# Shaping a nanobody against a HigA family antidote protein

The target is a HigA family addiction module antidote protein from an unclassified Novosphingobium. Its binding site is a patch of helices and the loops beside them.

Target sequence: MPVSGRRREPMIEPEISLALHPGDWFRTAIVEPYGVDLIELAHHLGFTREHLTALLHGVRPLDHVSAVRLEEAFGVSSEWLLRMQESFDLAQAGQRG

Starting nanobody sequence: QVQLVESGGGLVQAGGSLRLSCAASGFTSSRLIVHWYRQAPGKEREWVAAILTLSGETHYADSVKGRFTISRDNAKNTVYLQMNSLKPEDTAVYYCNVLEFLPSGRIENYWGQGTQVTVSA

In silico complex, binder last:
Amino acid sequence: MPVSGRRREPMIEPEISLALHPGDWFRTAIVEPYGVDLIELAHHLGFTREHLTALLHGVRPLDHVSAVRLEEAFGVSSEWLLRMQESFDLAQAGQRG
Amino acid sequence: QVQLVESGGGLVQAGGSLRLSCAASGFTSSRLIVHWYRQAPGKEREWVAAILTLSGETHYADSVKGRFTISRDNAKNTVYLQMNSLKPEDTAVYYCNVLEFLPSGRIENYWGQGTQVTVSA
Repeated sequence: MPVSGRRREPMIEPEISLALHPGDWFRTAIVEPYGVDLIELAHHLGFTREHLTALLHGVRPLDHVSAVRLEEAFGVSSEWLLRMQESFDLAQAGQRG
Repeated sequence: QVQLVESGGGLVQAGGSLRLSCAASGFTSSRLIVHWYRQAPGKEREWVAAILTLSGETHYADSVKGRFTISRDNAKNTVYLQMNSLKPEDTAVYYCNVLEFLPSGRIENYWGQGTQVTVSA
């Protein structure tokens, strides 16, 4: 059973806490460490600033068109990003159910 | 002046290996994302792999995952693409691409001239 960390005791951690929104990953892995200007980024990706901000903070889902744009611009796998979004969505649905 | 020089292309039989190099110079920032792209005759250019120079994180297109490895020699400002288990479908011109992230927040985009890889059946 693949669990993160060094836990040895039977403690239920919701898998939901491990689901990362792809926009949040992109913000923390690229935007922030690389000092990317958000105006330049929005322009480069063809997003409004509001769309980009919502995406980077996990407020809106990453759709297929946006994932392809990120891949073309930054070389991160669009399929990987979409799987991350799917995992996030499943985690959110599990919380509601 | 920024310069990107690809090398290491050639003719190889299916199942063989090649290592491509992208030697980079003239960048004013160490905040780079380095890509390999390829373009086969009559096809659109296809993204192959990327390395984020700050974290070392790597990403691959599904078509090459498990066969290709992108890596970087920080001391030489050189990025490599190790290509194993080559297939005729890998035949293409391979391009090095660099995104440079300037302190101003601007993103500069540079392309090499490409190196030919030909994989014979």

Numbering is sequential along each chain and follows no antibody scheme. The binder's three loops, CDR1 to CDR3, initially gather around target Y34, while they and the framework also cover target F74 and G75. All structures and binding outcomes here are computational estimates, and none has been measured. Each variant is compared with its parent, the best design so far.

## R31L

What happens when leucine replaces this CDR1 arginine?

The variant is predicted to bind far worse. Binder R31 rests against target Y34 and hydrogen-bonds to its backbone. Leucine's side chain cannot make that bond, which may be why no reliable binding arrangement emerges.

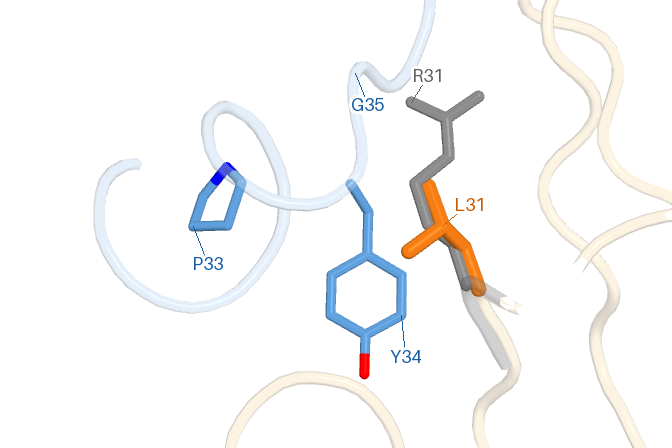
R31L beside target P33, Y34 and G35, with the old side chain gray, the new one orange and target residues blue. Dashes in these pictures mark polar contacts in a single prediction; only those that persist from model to model count as bonds in the text.

## F101L

How does leucine compare with phenylalanine in CDR3?

It is predicted to destabilize the complex greatly. Binder F101 touches a hydrophobic cluster of target Y34, V36 and F74. The variant's placement is too uncertain to show why leucine suits it poorly.

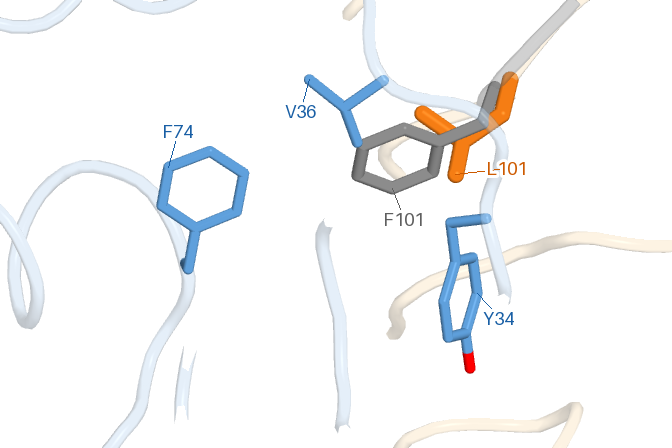
F101L overlaid on the parent's pose, near target Y34, V36 and F74.

## H35M

What does methionine do in place of this CDR1 histidine?

The variant is predicted to bind better and becomes the parent. Binder M35 gives up histidine's hydrogen bonds to the backbone of target F74 and G75 but still lies against both. Binder I33, D62 and I107 gain contacts with target F74, E79 and V36, respectively, while binder E57 loosens from target W25. A flexible, nonpolar side chain may let the surfaces settle together.

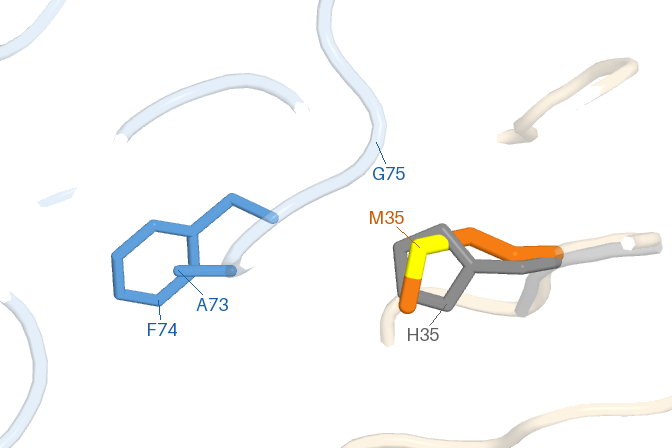
H35M with target A73, F74 and G75.

## L99Y

What follows when this CDR3 leucine becomes tyrosine?

Predicted binding is far worse. Binder L99 sits against target F74, and the variant has no dependable pose. The larger, more polar ring may not fit there.

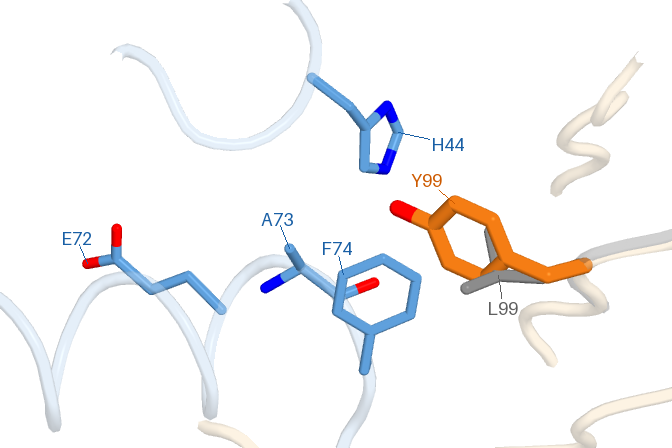
L99Y overlaid on the parent's pose, near target H44, E72, A73 and F74.

## L52Y

How does the same replacement fare in CDR2?

It is predicted to stabilize the complex greatly, and it joins H35M in the parent. Binder Y52 keeps leucine's contact with target I30, reaches target W25 and hydrogen-bonds to the backbone of target F74 and G75. Binder I33 loses contact with target F74. Tyrosine probably suits this spot because its ring covers hydrophobic surface while its hydroxyl reaches polar backbone.

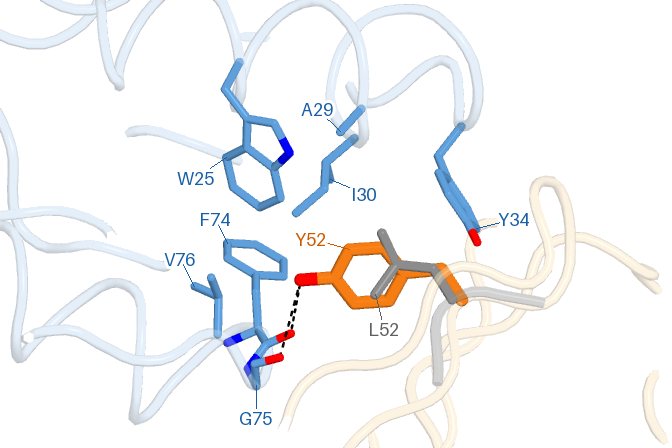
L52Y among target W25, I30, F74 and G75.

## I33M

What comes of exchanging this CDR1 isoleucine for methionine?

The variant is predicted to bind much worse and cannot be placed reliably. Binder I33 nestles against target I30 and Y34, a fit that may depend on its compact, branched shape.

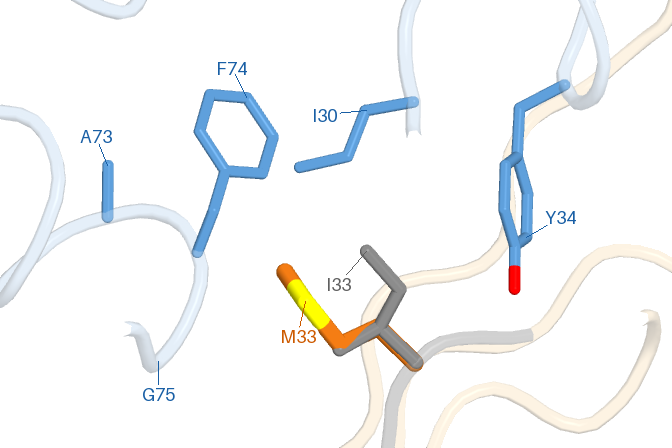
I33M overlaid on the parent's pose, near target I30, Y34 and F74.

## I107N

How does asparagine behave at this CDR3 position?

It is predicted to destabilize the complex. In the parent, binder I107 touches target V36, E40, H44 and F74, and its backbone hydrogen-bonds to that glutamate. Asparagine only grazes target E40, and binder L32, I33 and G105 also lose interactions. A polar amide seems a poor substitute for this broad nonpolar contact.

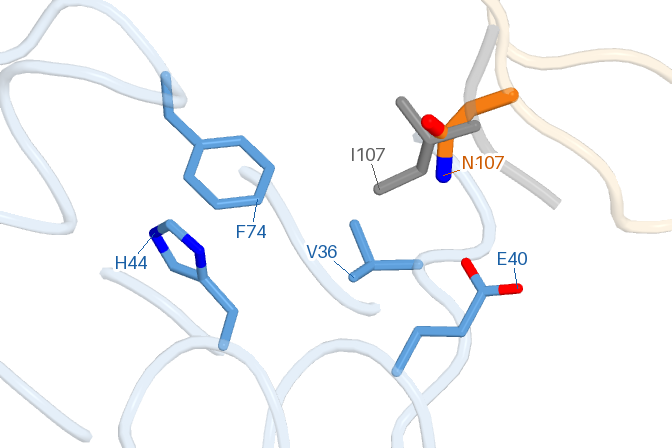
I107N with target V36, E40, H44 and F74.

## E57L

What if this CDR2 glutamate becomes leucine?

The model predicts far worse binding. Binder E57 only brushes target W25 and A29, and leucine makes no lasting contact. Binder Y52 trades target W25 for target Y34, and binder I33 loses target I30. The effect may be indirect, since the glutamate's own contacts do not explain it.

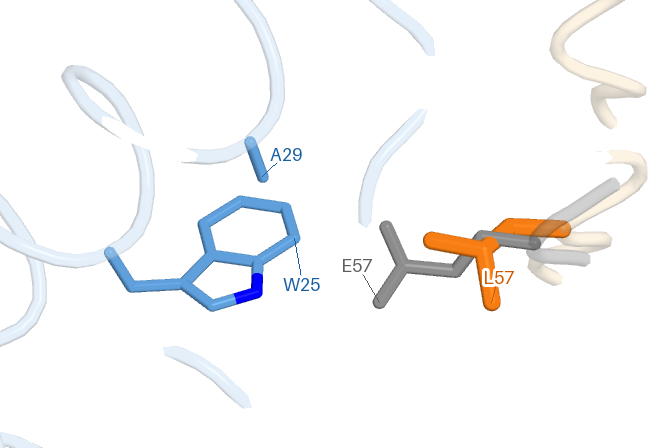
E57L near target W25 and A29.

## R31Y

How does tyrosine compare with the CDR1 arginine?

It is predicted to destabilize the complex severely. Binder Y31 still touches target Y34 but lacks the bond to its backbone, and binder Y52 loses its bond to target G75. Together with R31L, this suggests that arginine's hydrogen bond matters beyond simple contact.

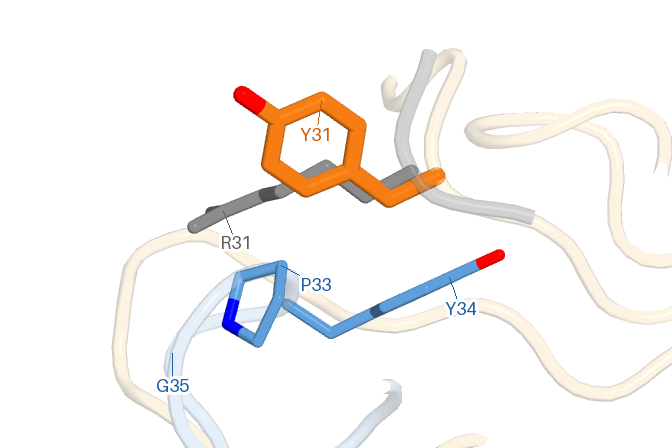
R31Y beside target P33, Y34 and G35.

## F101Y

What does adding a hydroxyl to this CDR3 ring do?

The variant is predicted to bind far worse. Binder Y101 retains target Y34, V36 and F74 and adds target I30, while the backbone of binder I107 loses its bond to target E40. Placing a hydroxyl among hydrophobic groups may cost more than the extra contact returns.

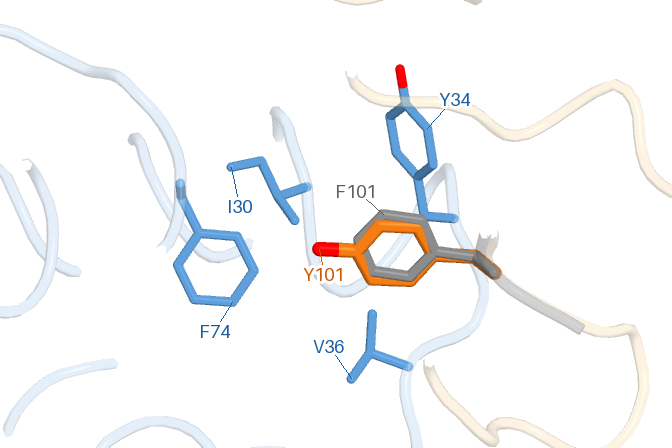
F101Y among target I30, Y34, V36 and F74.

## Y52V

What happens with valine in place of the CDR2 tyrosine?

Much worse binding is predicted, with no trustworthy pose. Valine is probably too short to span target W25 and I30, and it has no hydroxyl for the backbone of target F74 and G75.

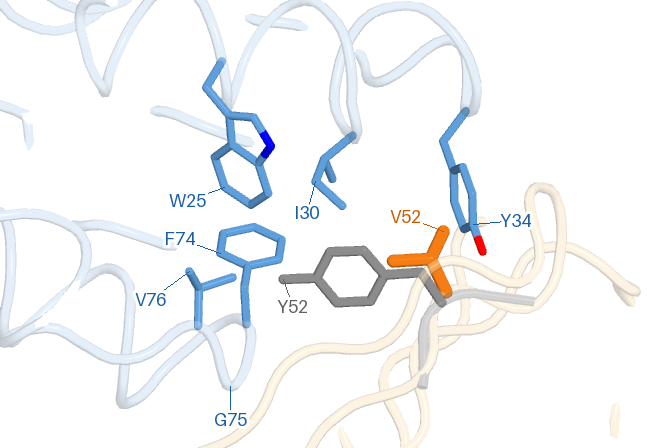
Y52V with target W25, I30, F74 and G75.

## M35F

How does phenylalanine fare in place of the CDR1 methionine?

The replacement is predicted to destabilize the complex. Binder F35 adds target A73 to the contacts with target F74 and G75. However, binder Y52 loses its bond to target G75, and binder I107 leaves target F74. The rigid ring may disturb the surrounding fit.

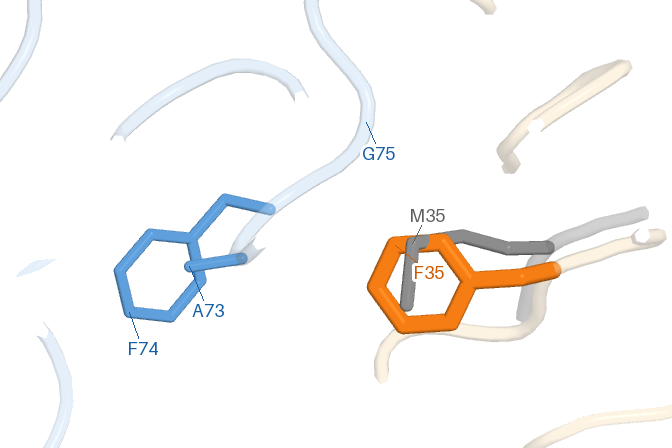
M35F with target A73, F74 and G75.

## L54V

What does shortening this CDR2 leucine do?

Predicted binding is about the same. Binder V54 loses target P33 but keeps both the contact and the backbone hydrogen bond with target Y34. Binder I33 leaves target I30 and binder Y52 loses its bond to target G75, so those losses alone probably do not explain the earlier setbacks.

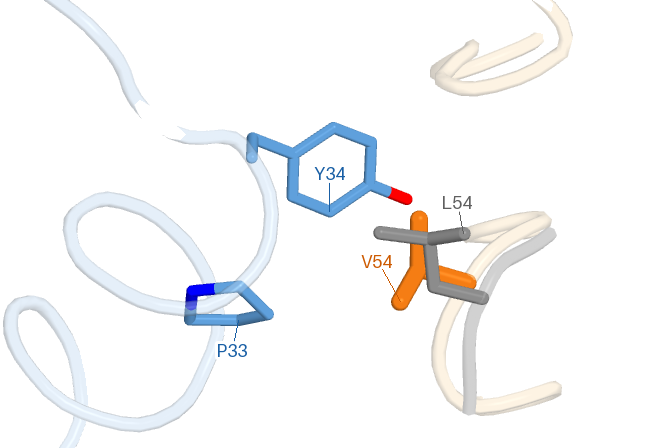
L54V beside target P33 and Y34.

## H59D

What follows when aspartate replaces this CDR2 histidine?

A large destabilization is predicted. Binder H59 lies against target W25, V76 and W80, whereas aspartate only hydrogen-bonds to the backbone of target S77. Binder R31, L32 and I33 lose interactions too. A small, charged group seems ill suited to this largely aromatic patch.

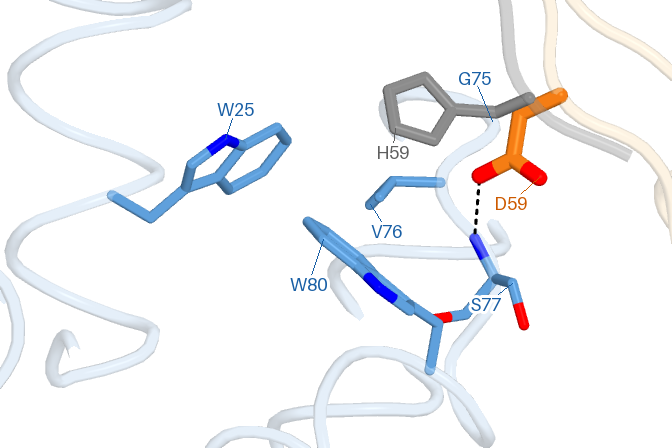
H59D among target W25, V76, S77 and W80.

## Y52G

What if the CDR2 tyrosine loses its side chain altogether?

The variant is predicted to bind far worse, and its position on the target is uncertain. Glycine can supply neither the ring against target W25 and I30 nor the hydroxyl for target F74 and G75, which supports the reading of Y52V.

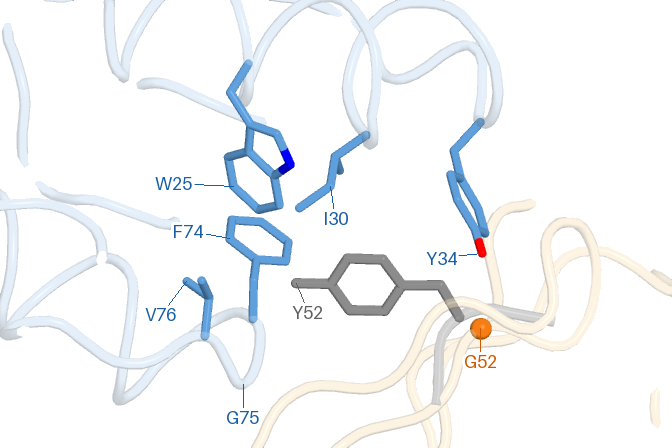
Y52G overlaid on the parent's pose, near target W25, I30, F74 and G75.

## F101V

How does valine compare with the CDR3 phenylalanine?

It is predicted to stabilize the complex and is carried forward. Binder V101 keeps target Y34 and V36 but releases target F74. Binder K65 is no longer close to the like charge of target R83, and binder I107 loses its backbone bond to target E40.

Valine's compact shape may fit where leucine and tyrosine do not, though leucine was tried on an earlier parent. The contacts do not settle the reason.

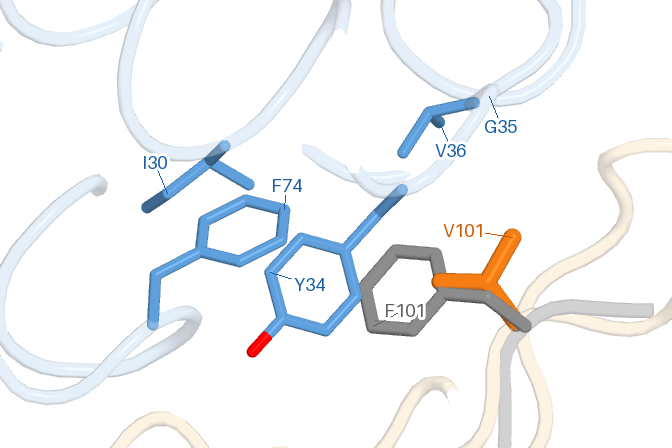
F101V among target I30, Y34, V36 and F74.

## R106G

What does removing this CDR3 arginine side chain do?

Predicted binding is essentially unchanged. Both residues only skim target E40, so the arginine appears to contribute little. Neighboring binder I107 shifts a contact from target E40 to target L41.

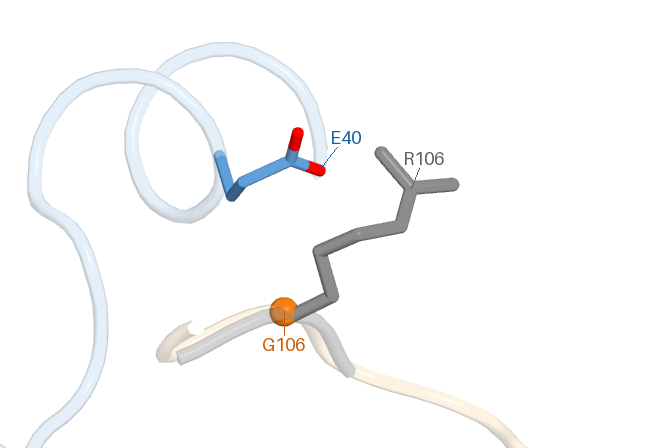
R106G near target E40.

## G105K

What happens when this CDR3 glycine becomes lysine?

The variant is predicted to bind about as well as the parent. Binder K105 keeps the backbone-to-backbone bond with target D37 and adds contact with target G35 and D37, while binder H59 loses target W25. The backbone bond may be what counts here.

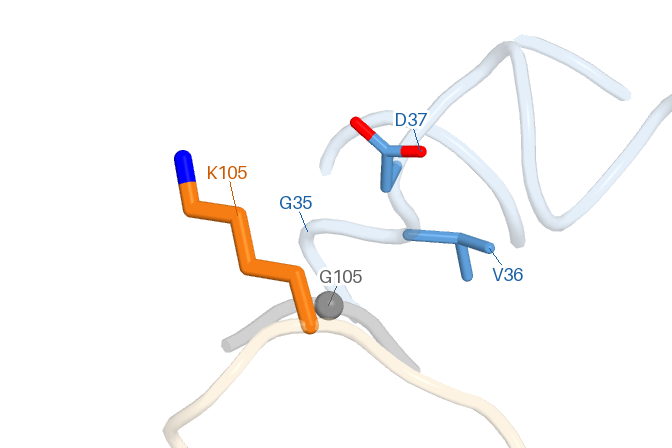
G105K beside target G35, V36 and D37.

## L32T

How does threonine fare in place of this CDR1 leucine?

The predicted stability of the complex holds steady. Either residue hydrogen-bonds to target Y34 through its backbone, which probably explains the tolerance. Binder H59 again loses contact with target W25.

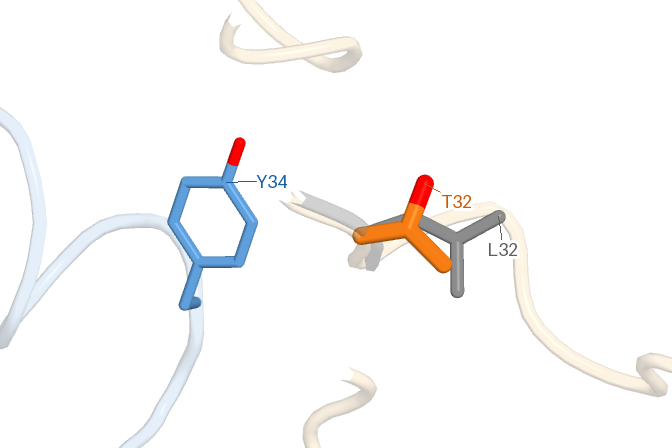
L32T beside target Y34.

## The resulting design

The best design carries H35M, L52Y and F101V, and it is predicted to bind far better than the starting nanobody.

Final sequence: QVQLVESGGGLVQAGGSLRLSCAASGFTSSRLIVMWYRQAPGKEREWVAAIYTLSGETHYADSVKGRFTISRDNAKNTVYLQMNSLKPEDTAVYYCNVLEVLPSGRIENYWGQGTQVTVSA

Its confidently modelled interface also includes framework contacts. Binder Y37 hydrogen-bonds to the backbone of target E72, and binder W47 covers target E71, G75, V76 and S77. Binder D62 forms a salt bridge with target R83, although it remains near the like charge of target E79.

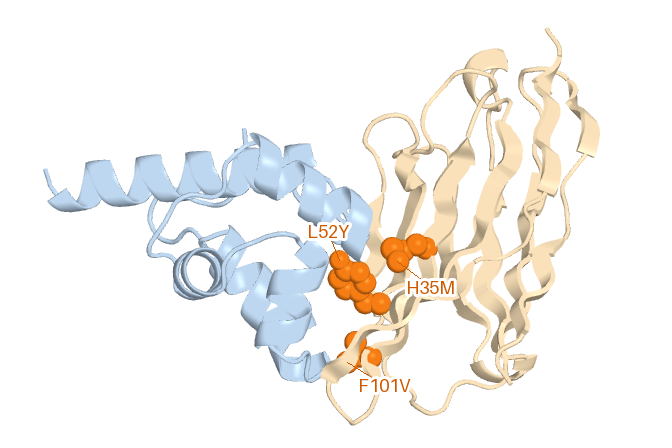
The final complex, with the target pale blue, the binder pale orange and side chains that differ from the start as orange spheres.

## What this target wants from a binder

The predictions favor closely fitted hydrophobic contact around target Y34 and F74, combined with hydrogen bonds to the target's backbone. On the binder, Y52 supplies both kinds of interaction, flexible M35 lies against target F74 and G75, and compact V101 meets target Y34 and V36. They also favor keeping binder R31 as a hydrogen-bond donor, H59 against the target's tryptophans, branched nonpolar I33, L99 and I107, and E57 despite its sparse contact.

Binder positions 32, 54 and 105, which bond through their backbones, tolerate the replacements tried, as does peripheral position 106. The predictions disfavor small residues at binder position 52, added bulk at 35 or 99, leucine or tyrosine at 31 or 101, methionine at 33, leucine at 57, aspartate at 59 and asparagine at 107.